Biochemist: This site on a 2'-5' RNA ligase from Alphaproteobacteria mixes aromatic rings with positively charged lysine and arginine side chains. How does a nanobody accommodate a surface that is both greasy and charged?

The target sequence is: MLHTFSESLIIMAPPPKRFEVSIFNQQVREMSKQNKDHPNFNSDWAHLQFFTFEGETEEEALQKIRLKYPERKGFIIDKIVEVLEYEFIKPVGRRY

The starting nanobody is: QVKLEESGGGLVQAGGSLRLSCAASGSTISTYDMGWFRQAPGKEREFVADISVNGGSTYYADSVKGRFTIYRDNYKNTVYLQMNSLKPEDTAVYYCNAFDVKSMQSYWGQGTQVTVSS

Structure prediction before any mutation:
Amino acid sequence: MLHTFSESLIIMAPPPKRFEVSIFNQQVREMSKQNKDHPNFNSDWAHLQFFTFEGETEEEALQKIRLKYPERKGFIIDKIVEVLEYEFIKPVGRRY
Amino acid sequence: QVKLEESGGGLVQAGGSLRLSCAASGSTISTYDMGWFRQAPGKEREFVADISVNGGSTYYADSVKGRFTIYRDNYKNTVYLQMNSLKPEDTAVYYCNAFDVKSMQSYWGQGTQVTVSS
């Protein structure tokens, strides 16, 4: 069965990893407690917002996140976790 | 939508000064947090300075405080970085950034090389 042999020789870079991240803005949160609107950021930023970022490593994904949601403007990363994009077996919380 | 073009980079001796300019087109800079980042070969792009949308509050990386000054001229639609007391470790490509605080979108220029010789 030579056709399976040739497909196993594909030399490609692995796809980038996906990370789910939760972010809020601490300045917005503090102002929301005082019933004040932040001058720049939507009041929804007082609550966790969820995004997906790609990278070969968690640190690469964090670099992209920090550029888009900089700490100096009040943004705080609450959690970052790698997401498995695809598996041969569709796990329901498990992997085979 | 906003297009940024940096200029003013070059070769300068340590202790010298340069002024970088970032001319914007396609949108007024008065609606953005305008800033400067830099990237040396093999390193991450790092924050240098920014100046907030309305009112002009400024923020500087610790490594450049007291030596660099950011300011904007809304009439010329241009943001500047005055760099004094330059050191070899300031050698990098300097990028202009326009940050839309409503959408969290960044717009970047293509960069201008600054080289500080000892």

Structural biologist: Every structure and outcome here is a computed prediction, with no assay behind it. Numbering runs sequentially along each chain, without an antibody scheme. Each round modifies the best design so far, which we call the reference.

Biochemist: Round 1 is V101Y, in the binder's CDR3, where valine rests against target N40 and F41. What happens?

Structural biologist: It ranks lower, so the start remains the reference. Tyrosine touches the same residues, but binder D33 stops packing against target K73, and binder F37 against target L67. The larger ring may shift how the nanobody sits.

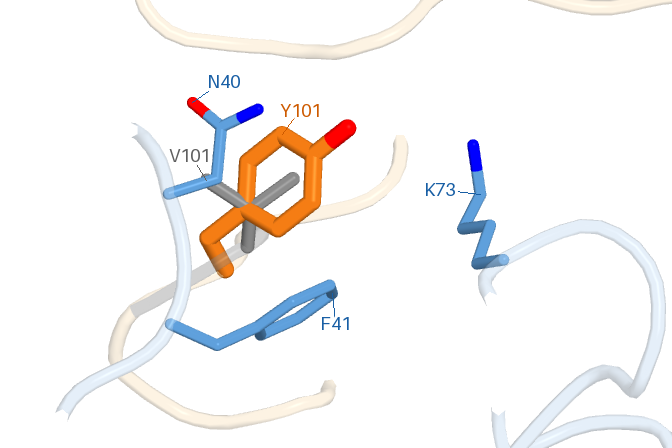
Binder substitution V101Y, with the old side chain gray, the new one orange, and target N40, F41 and K73 blue. Each close-up shows one of several predicted models, with close polar atoms joined by dashes; some don't hold up in repeat predictions, and the text doesn't count them.

Biochemist: Round 2 combines V53R and M104F. In CDR2, V53 only grazes target N40, while M104 in CDR3 lies among target F41, W45, K68, Y69 and F75.

Structural biologist: This is a better predicted binder, and it becomes the reference. R53 hydrogen-bonds to target N40 and F104 keeps the methionine's partners, although binder F99 loses contact with target P70. A ring plausibly suits that aromatic pocket, but this round cannot credit either substitution alone.

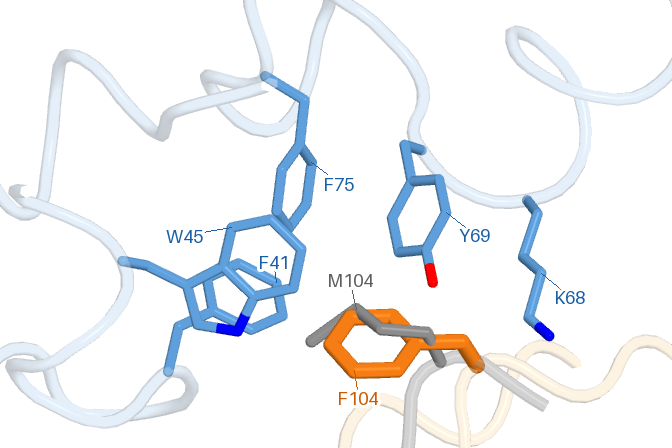
M104F among target F41, W45, K68, Y69 and F75.

Biochemist: Round 3 changes the side chain in that pocket with F104V. How does valine fare?

Structural biologist: Predicted binding is much weaker. Valine touches target F41, Y69 and F75 but no longer W45 or K68, while binder F99 picks up target F41. Valine is hydrophobic, yet probably too short to fill the space.

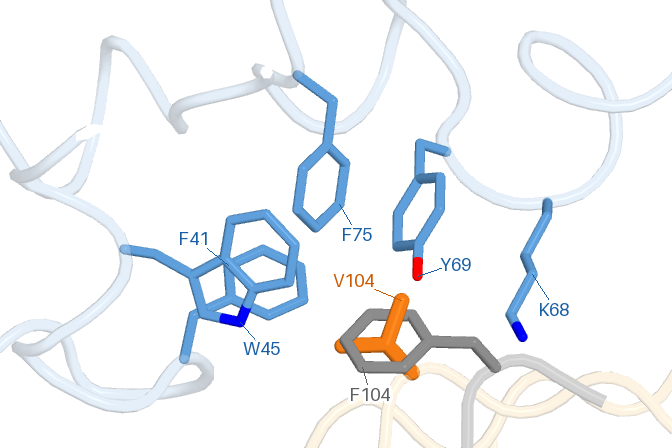
F104V with target F41, W45, K68, Y69 and F75.

Biochemist: Round 4 is S103T, at a CDR3 serine that just brushes target K68.

Structural biologist: The ranking is essentially unchanged, and the reference keeps serine. Threonine makes no consistent contact with the target, so its extra methyl group seems to have little to act on.

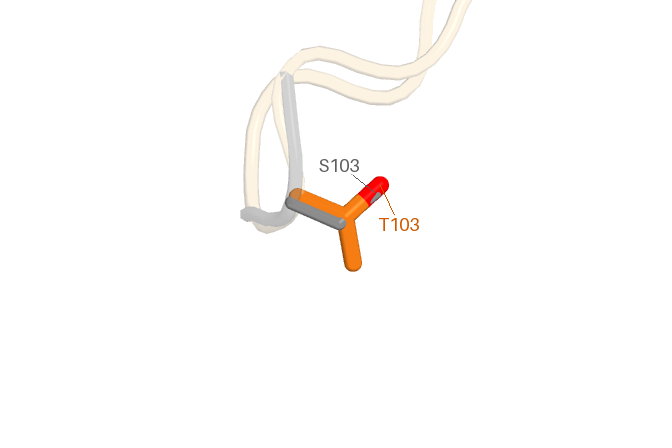
S103T, with no target residue near enough to be drawn.

Biochemist: In CDR1, D33 lies against target K73 and forms a salt bridge with it. What does D33E do in round 5?

Structural biologist: It ranks far lower, and no reliable binding arrangement emerges. Glutamate keeps the charge but adds a methylene group, which suggests that the carboxylate's exact placement matters.

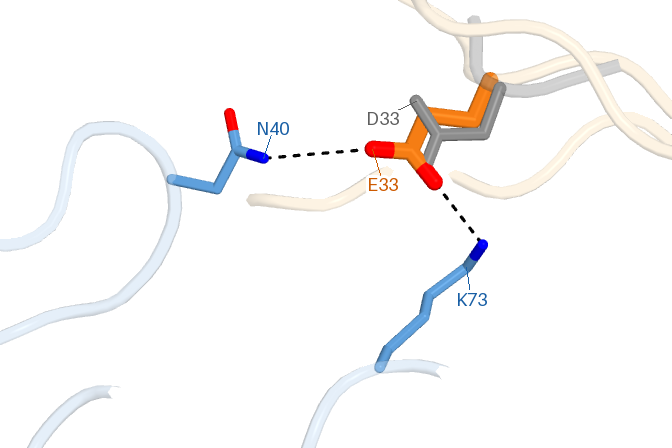
D33E near target N40 and K73.

Biochemist: Round 6 pairs F99L with F104R, both in CDR3. F99 leans on target K73, and F104 occupies the aromatic pocket.

Structural biologist: That gives a much poorer predicted binder, which cannot be placed on the target with confidence. Burying arginine's charge in a largely nonpolar pocket beside target K68 could be costly, as could losing the ring at 99. The effects can't be separated.

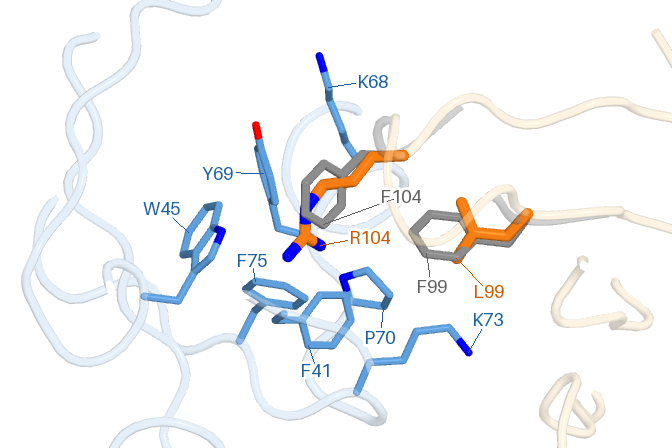
F99L and F104R laid onto the earlier design's pose, with target F41, W45, K68, Y69 and K73.

Biochemist: Round 7 returns to the aspartate that pairs with target K73, this time with D33N.

Structural biologist: Predicted binding is far weaker, and the pose is uncertain. Asparagine is about the size of aspartate but neutral. Taken with the glutamate result, this implies that position 33 needs both the negative charge and the short reach.

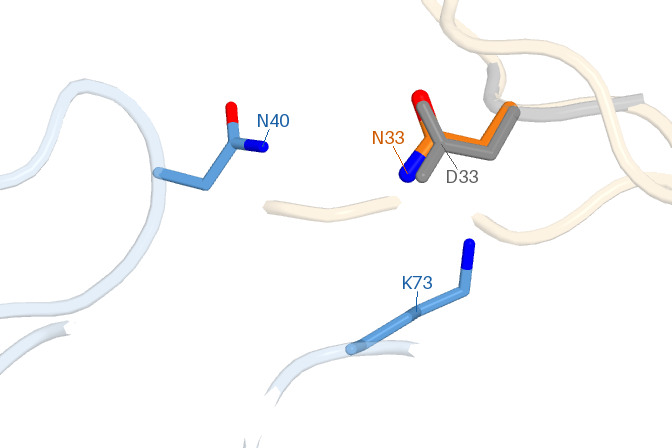
D33N placed on the earlier design's pose, beside target N40 and K73.

Biochemist: What about Y59F with F99G in round 8? Y59, in CDR2, lies against target R72, and F99 against target K73.

Structural biologist: The pair ranks much lower, with no dependable contacts to interpret. Glycine removes a whole side chain and loosens the backbone, which looks more disruptive than losing a hydroxyl at 59, but neither substitution is isolated.

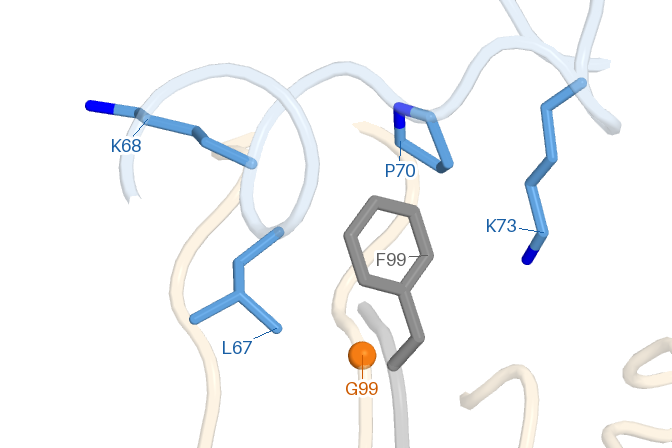
F99G with target L67, K68, P70 and K73.

Biochemist: Round 9 is R53F, replacing the arginine that hydrogen-bonds to target N40.

Structural biologist: It is a poorer predicted binder. Phenylalanine only skims target N40, and the binder's framework residue F37 loses its contact with target L67. This polar spot may suit a flexible, charged side chain better than a rigid, greasy one.

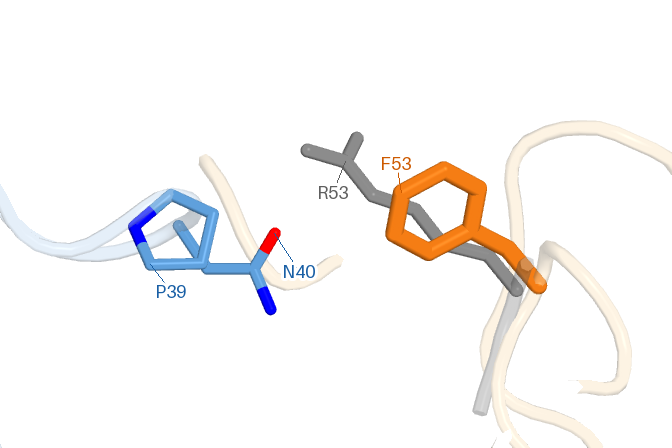
R53F beside target P39 and N40.

Biochemist: Round 10 combines D33E and Y59R, changing a salt-bridge partner of target K73 and a ring that rests on target R72.

Structural biologist: It ranks far below the reference, without a trustworthy pose. D33E already carries a large penalty alone. Arginine at 59 might also repel target R72, but this result cannot show that.

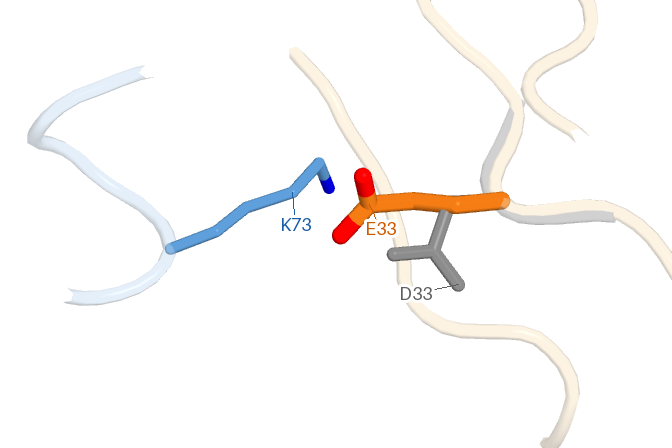
D33E overlaid on the earlier design's pose, with target K73.

Biochemist: In round 11, F99D replaces the ring against target K73, and F104Y alters the one in the pocket. What is predicted?

Structural biologist: Much weaker predicted binding, and no well-defined complex. Aspartate could in principle pair with a lysine, but it gives up the ring's packing surface, while tyrosine brings a polar group into the pocket. Either could be responsible.

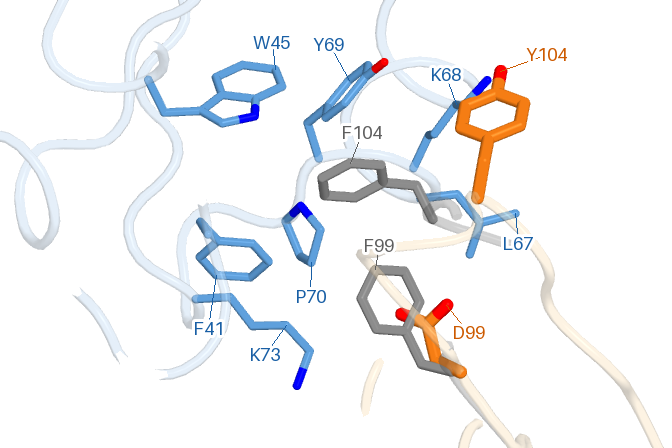
F99D and F104Y laid onto the earlier design's pose, with target F41, W45, K68, Y69 and K73.

Biochemist: Round 12 puts D50E together with F104Y in the pocket. D50, in CDR2, presses against target R72 and forms salt bridges with both R72 and K73.

Structural biologist: This ranks far lower. E50 retains both salt bridges, and Y104 hydrogen-bonds to target W45 but no longer packs against it or target F75. Binder Y59 loses target R72, while binder F99 regains target P70. The slightly larger side chains may disturb a close fit, and a new hydrogen bond evidently guarantees nothing.

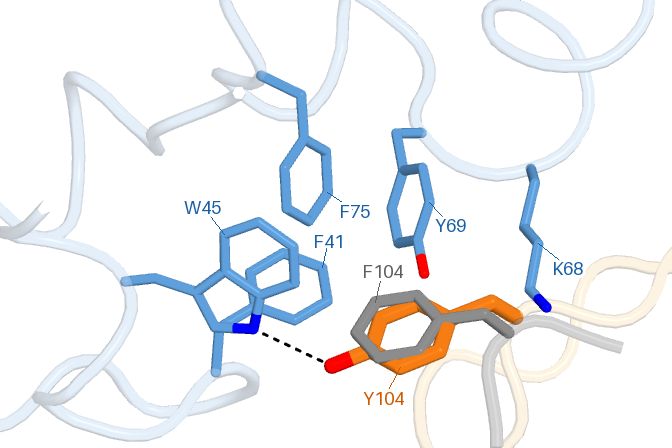
F104Y among target F41, W45, K68, Y69 and F75.

Biochemist: Round 13 is D33L with R53F, at the salt bridge to target K73 and the hydrogen bond to target N40.

Structural biologist: The variant is a far poorer predicted binder, and its placement is unresolved. R53F is unfavorable alone, and leucine probably adds to the cost because it cannot pair with the lysine's charge.

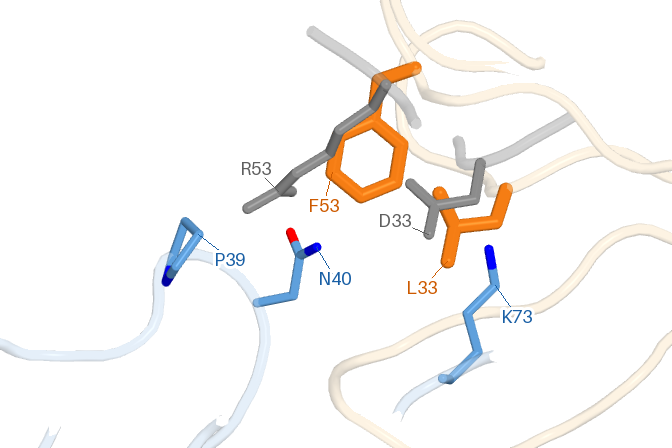
D33L and R53F with target P39, N40 and K73.

Biochemist: Round 14 is F99Y, on the ring that contacts target K73. How does it compare?

Structural biologist: It ranks higher and becomes the reference, carrying R53 and F104 with it. Y99 still lies against target K73, also reaches target P70, and hydrogen-bonds to the backbone of target K68. The likely advantage is that the hydroxyl finds a partner while the ring keeps its packing.

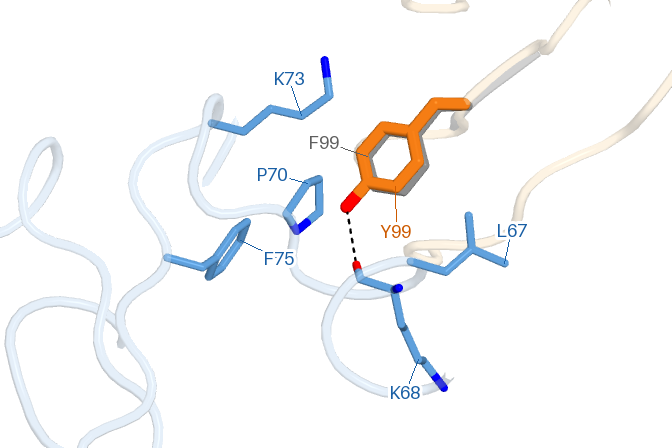
F99Y with target L67, K68, P70, K73 and F75.

Biochemist: Round 15 makes D50F, at the aspartate bridging target R72 and K73.

Structural biologist: Predicted binding becomes much weaker, with no convincing pose. Phenylalanine adds bulk and cannot form either salt bridge, presumably leaving those neighboring positive charges poorly compensated.

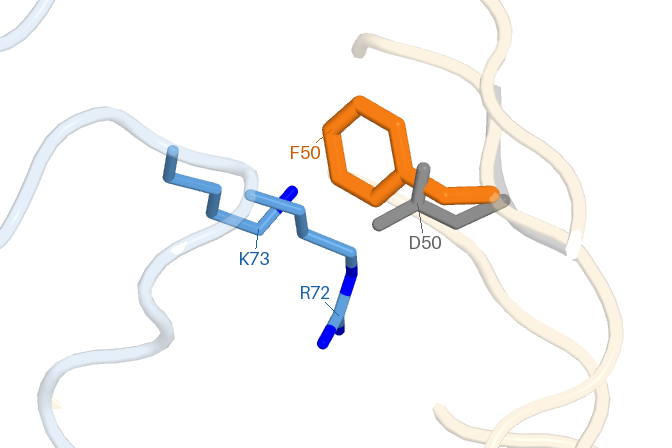
D50F set onto the earlier design's pose, beside target R72 and K73.

Biochemist: And R53K in round 16, where arginine hydrogen-bonds to target N40?

Structural biologist: It ranks about level with the reference, so arginine stays. Lysine makes only glancing contact with target N40, suggesting that the hydrogen bond is dispensable. Positive charge or a flexible polar side chain may be what distinguishes both from phenylalanine.

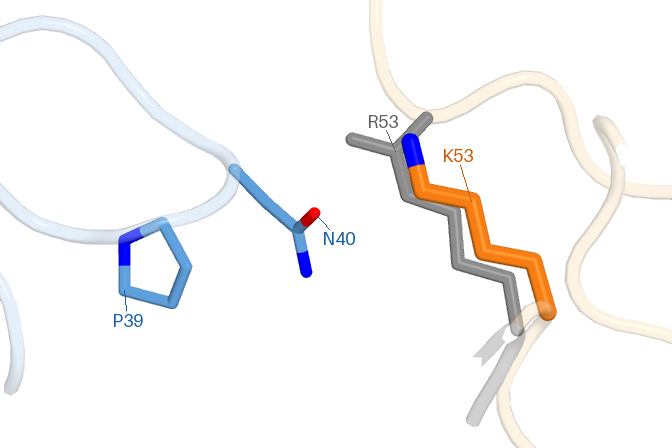
R53K beside target P39 and N40.

Biochemist: Round 17 pairs D50L with Y59W. Both original residues touch target R72, and D50 also makes salt bridges to it and target K73.

Structural biologist: The result is a much poorer predicted binder, with no reliable orientation on the target. Losing the charge at 50 would fit the D50F result, although the bulkier tryptophan could contribute too.

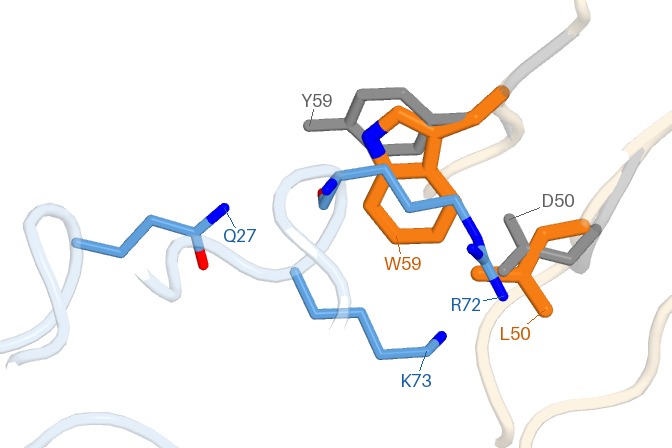
D50L and Y59W laid onto the earlier design's pose, with target Q27, R72 and K73.

Biochemist: Round 18 restores two starting residues through Y99F and F104M. Y99 touches target P70 and K73 and bonds to the backbone of target K68, while F104 sits in the pocket.

Structural biologist: It ranks far lower. Both positions keep their packing partners, but the backbone hydrogen bond disappears. The drop is larger than undoing round 14 alone would suggest, hinting that phenylalanine fills the pocket better than methionine, a difference that the contacts themselves don't reveal.

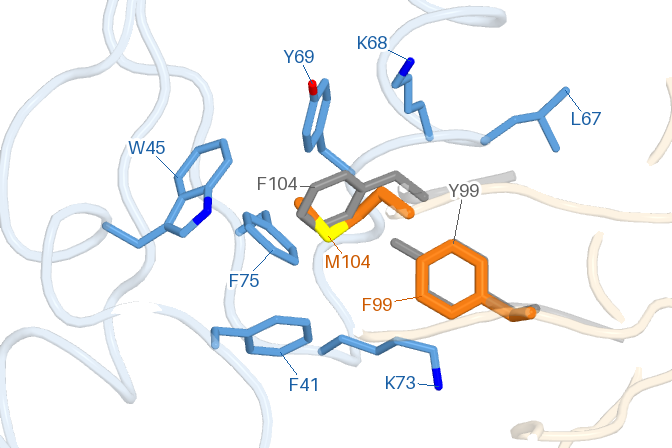
Y99F and F104M with target F41, W45, K68, Y69, K73 and F75.

Biochemist: Round 19 combines Y59K and Y99L, replacing the tyrosine against target R72 and the one that engages target K68, P70 and K73.

Structural biologist: Predicted binding is far weaker, and the complex is too uncertain to assign contacts. Lysine may repel target R72, and leucine offers neither the ring nor the hydroxyl at 99. Their shares of the loss remain unknown.

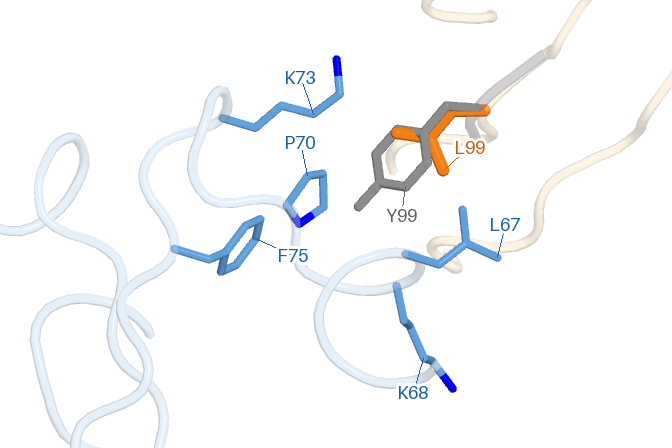
Y99L placed on the earlier design's pose, with target L67, K68, P70, K73 and F75.

Biochemist: Which design comes out best overall?

Structural biologist: The one from round 14, carrying V53R, F99Y and M104F. It ranks far higher than the start, though its predicted interface is only moderately confident.

Its sequence is: QVKLEESGGGLVQAGGSLRLSCAASGSTISTYDMGWFRQAPGKEREFVADISRNGGSTYYADSVKGRFTIYRDNYKNTVYLQMNSLKPEDTAVYYCNAYDVKSFQSYWGQGTQVTVSS

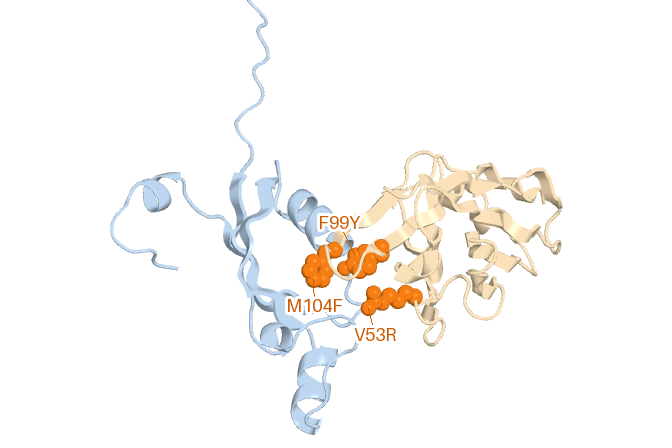
The whole final complex, with the target pale blue, the binder pale orange, and the side chains from V53R, F99Y and M104F as orange spheres.

Biochemist: So what does this target want from a binder?

Structural biologist: The predictions favor short acidic side chains facing its basic loop: binder D33 against target K73, and binder D50 against target R72 and K73. In CDR3 they favor phenylalanine at 104, for the pocket formed by target F41, W45, K68, Y69 and F75, and tyrosine at 99, which combines packing with a hydrogen bond to the target backbone.

Around that core, arginine and lysine do about equally well at binder position 53, as do serine and threonine at 103. Binder F47 and Y59 lie against target R72, and binder W108 against target L67, but no round isolates their contributions.

The predictions argue against lengthening or neutralizing D33, replacing D50 or R53 with phenylalanine, shrinking 104 to valine, and enlarging 101 to tyrosine. Glutamate at 50, polar residues at 104 and nonaromatic residues at 99 also look best avoided, although that evidence comes only from paired substitutions.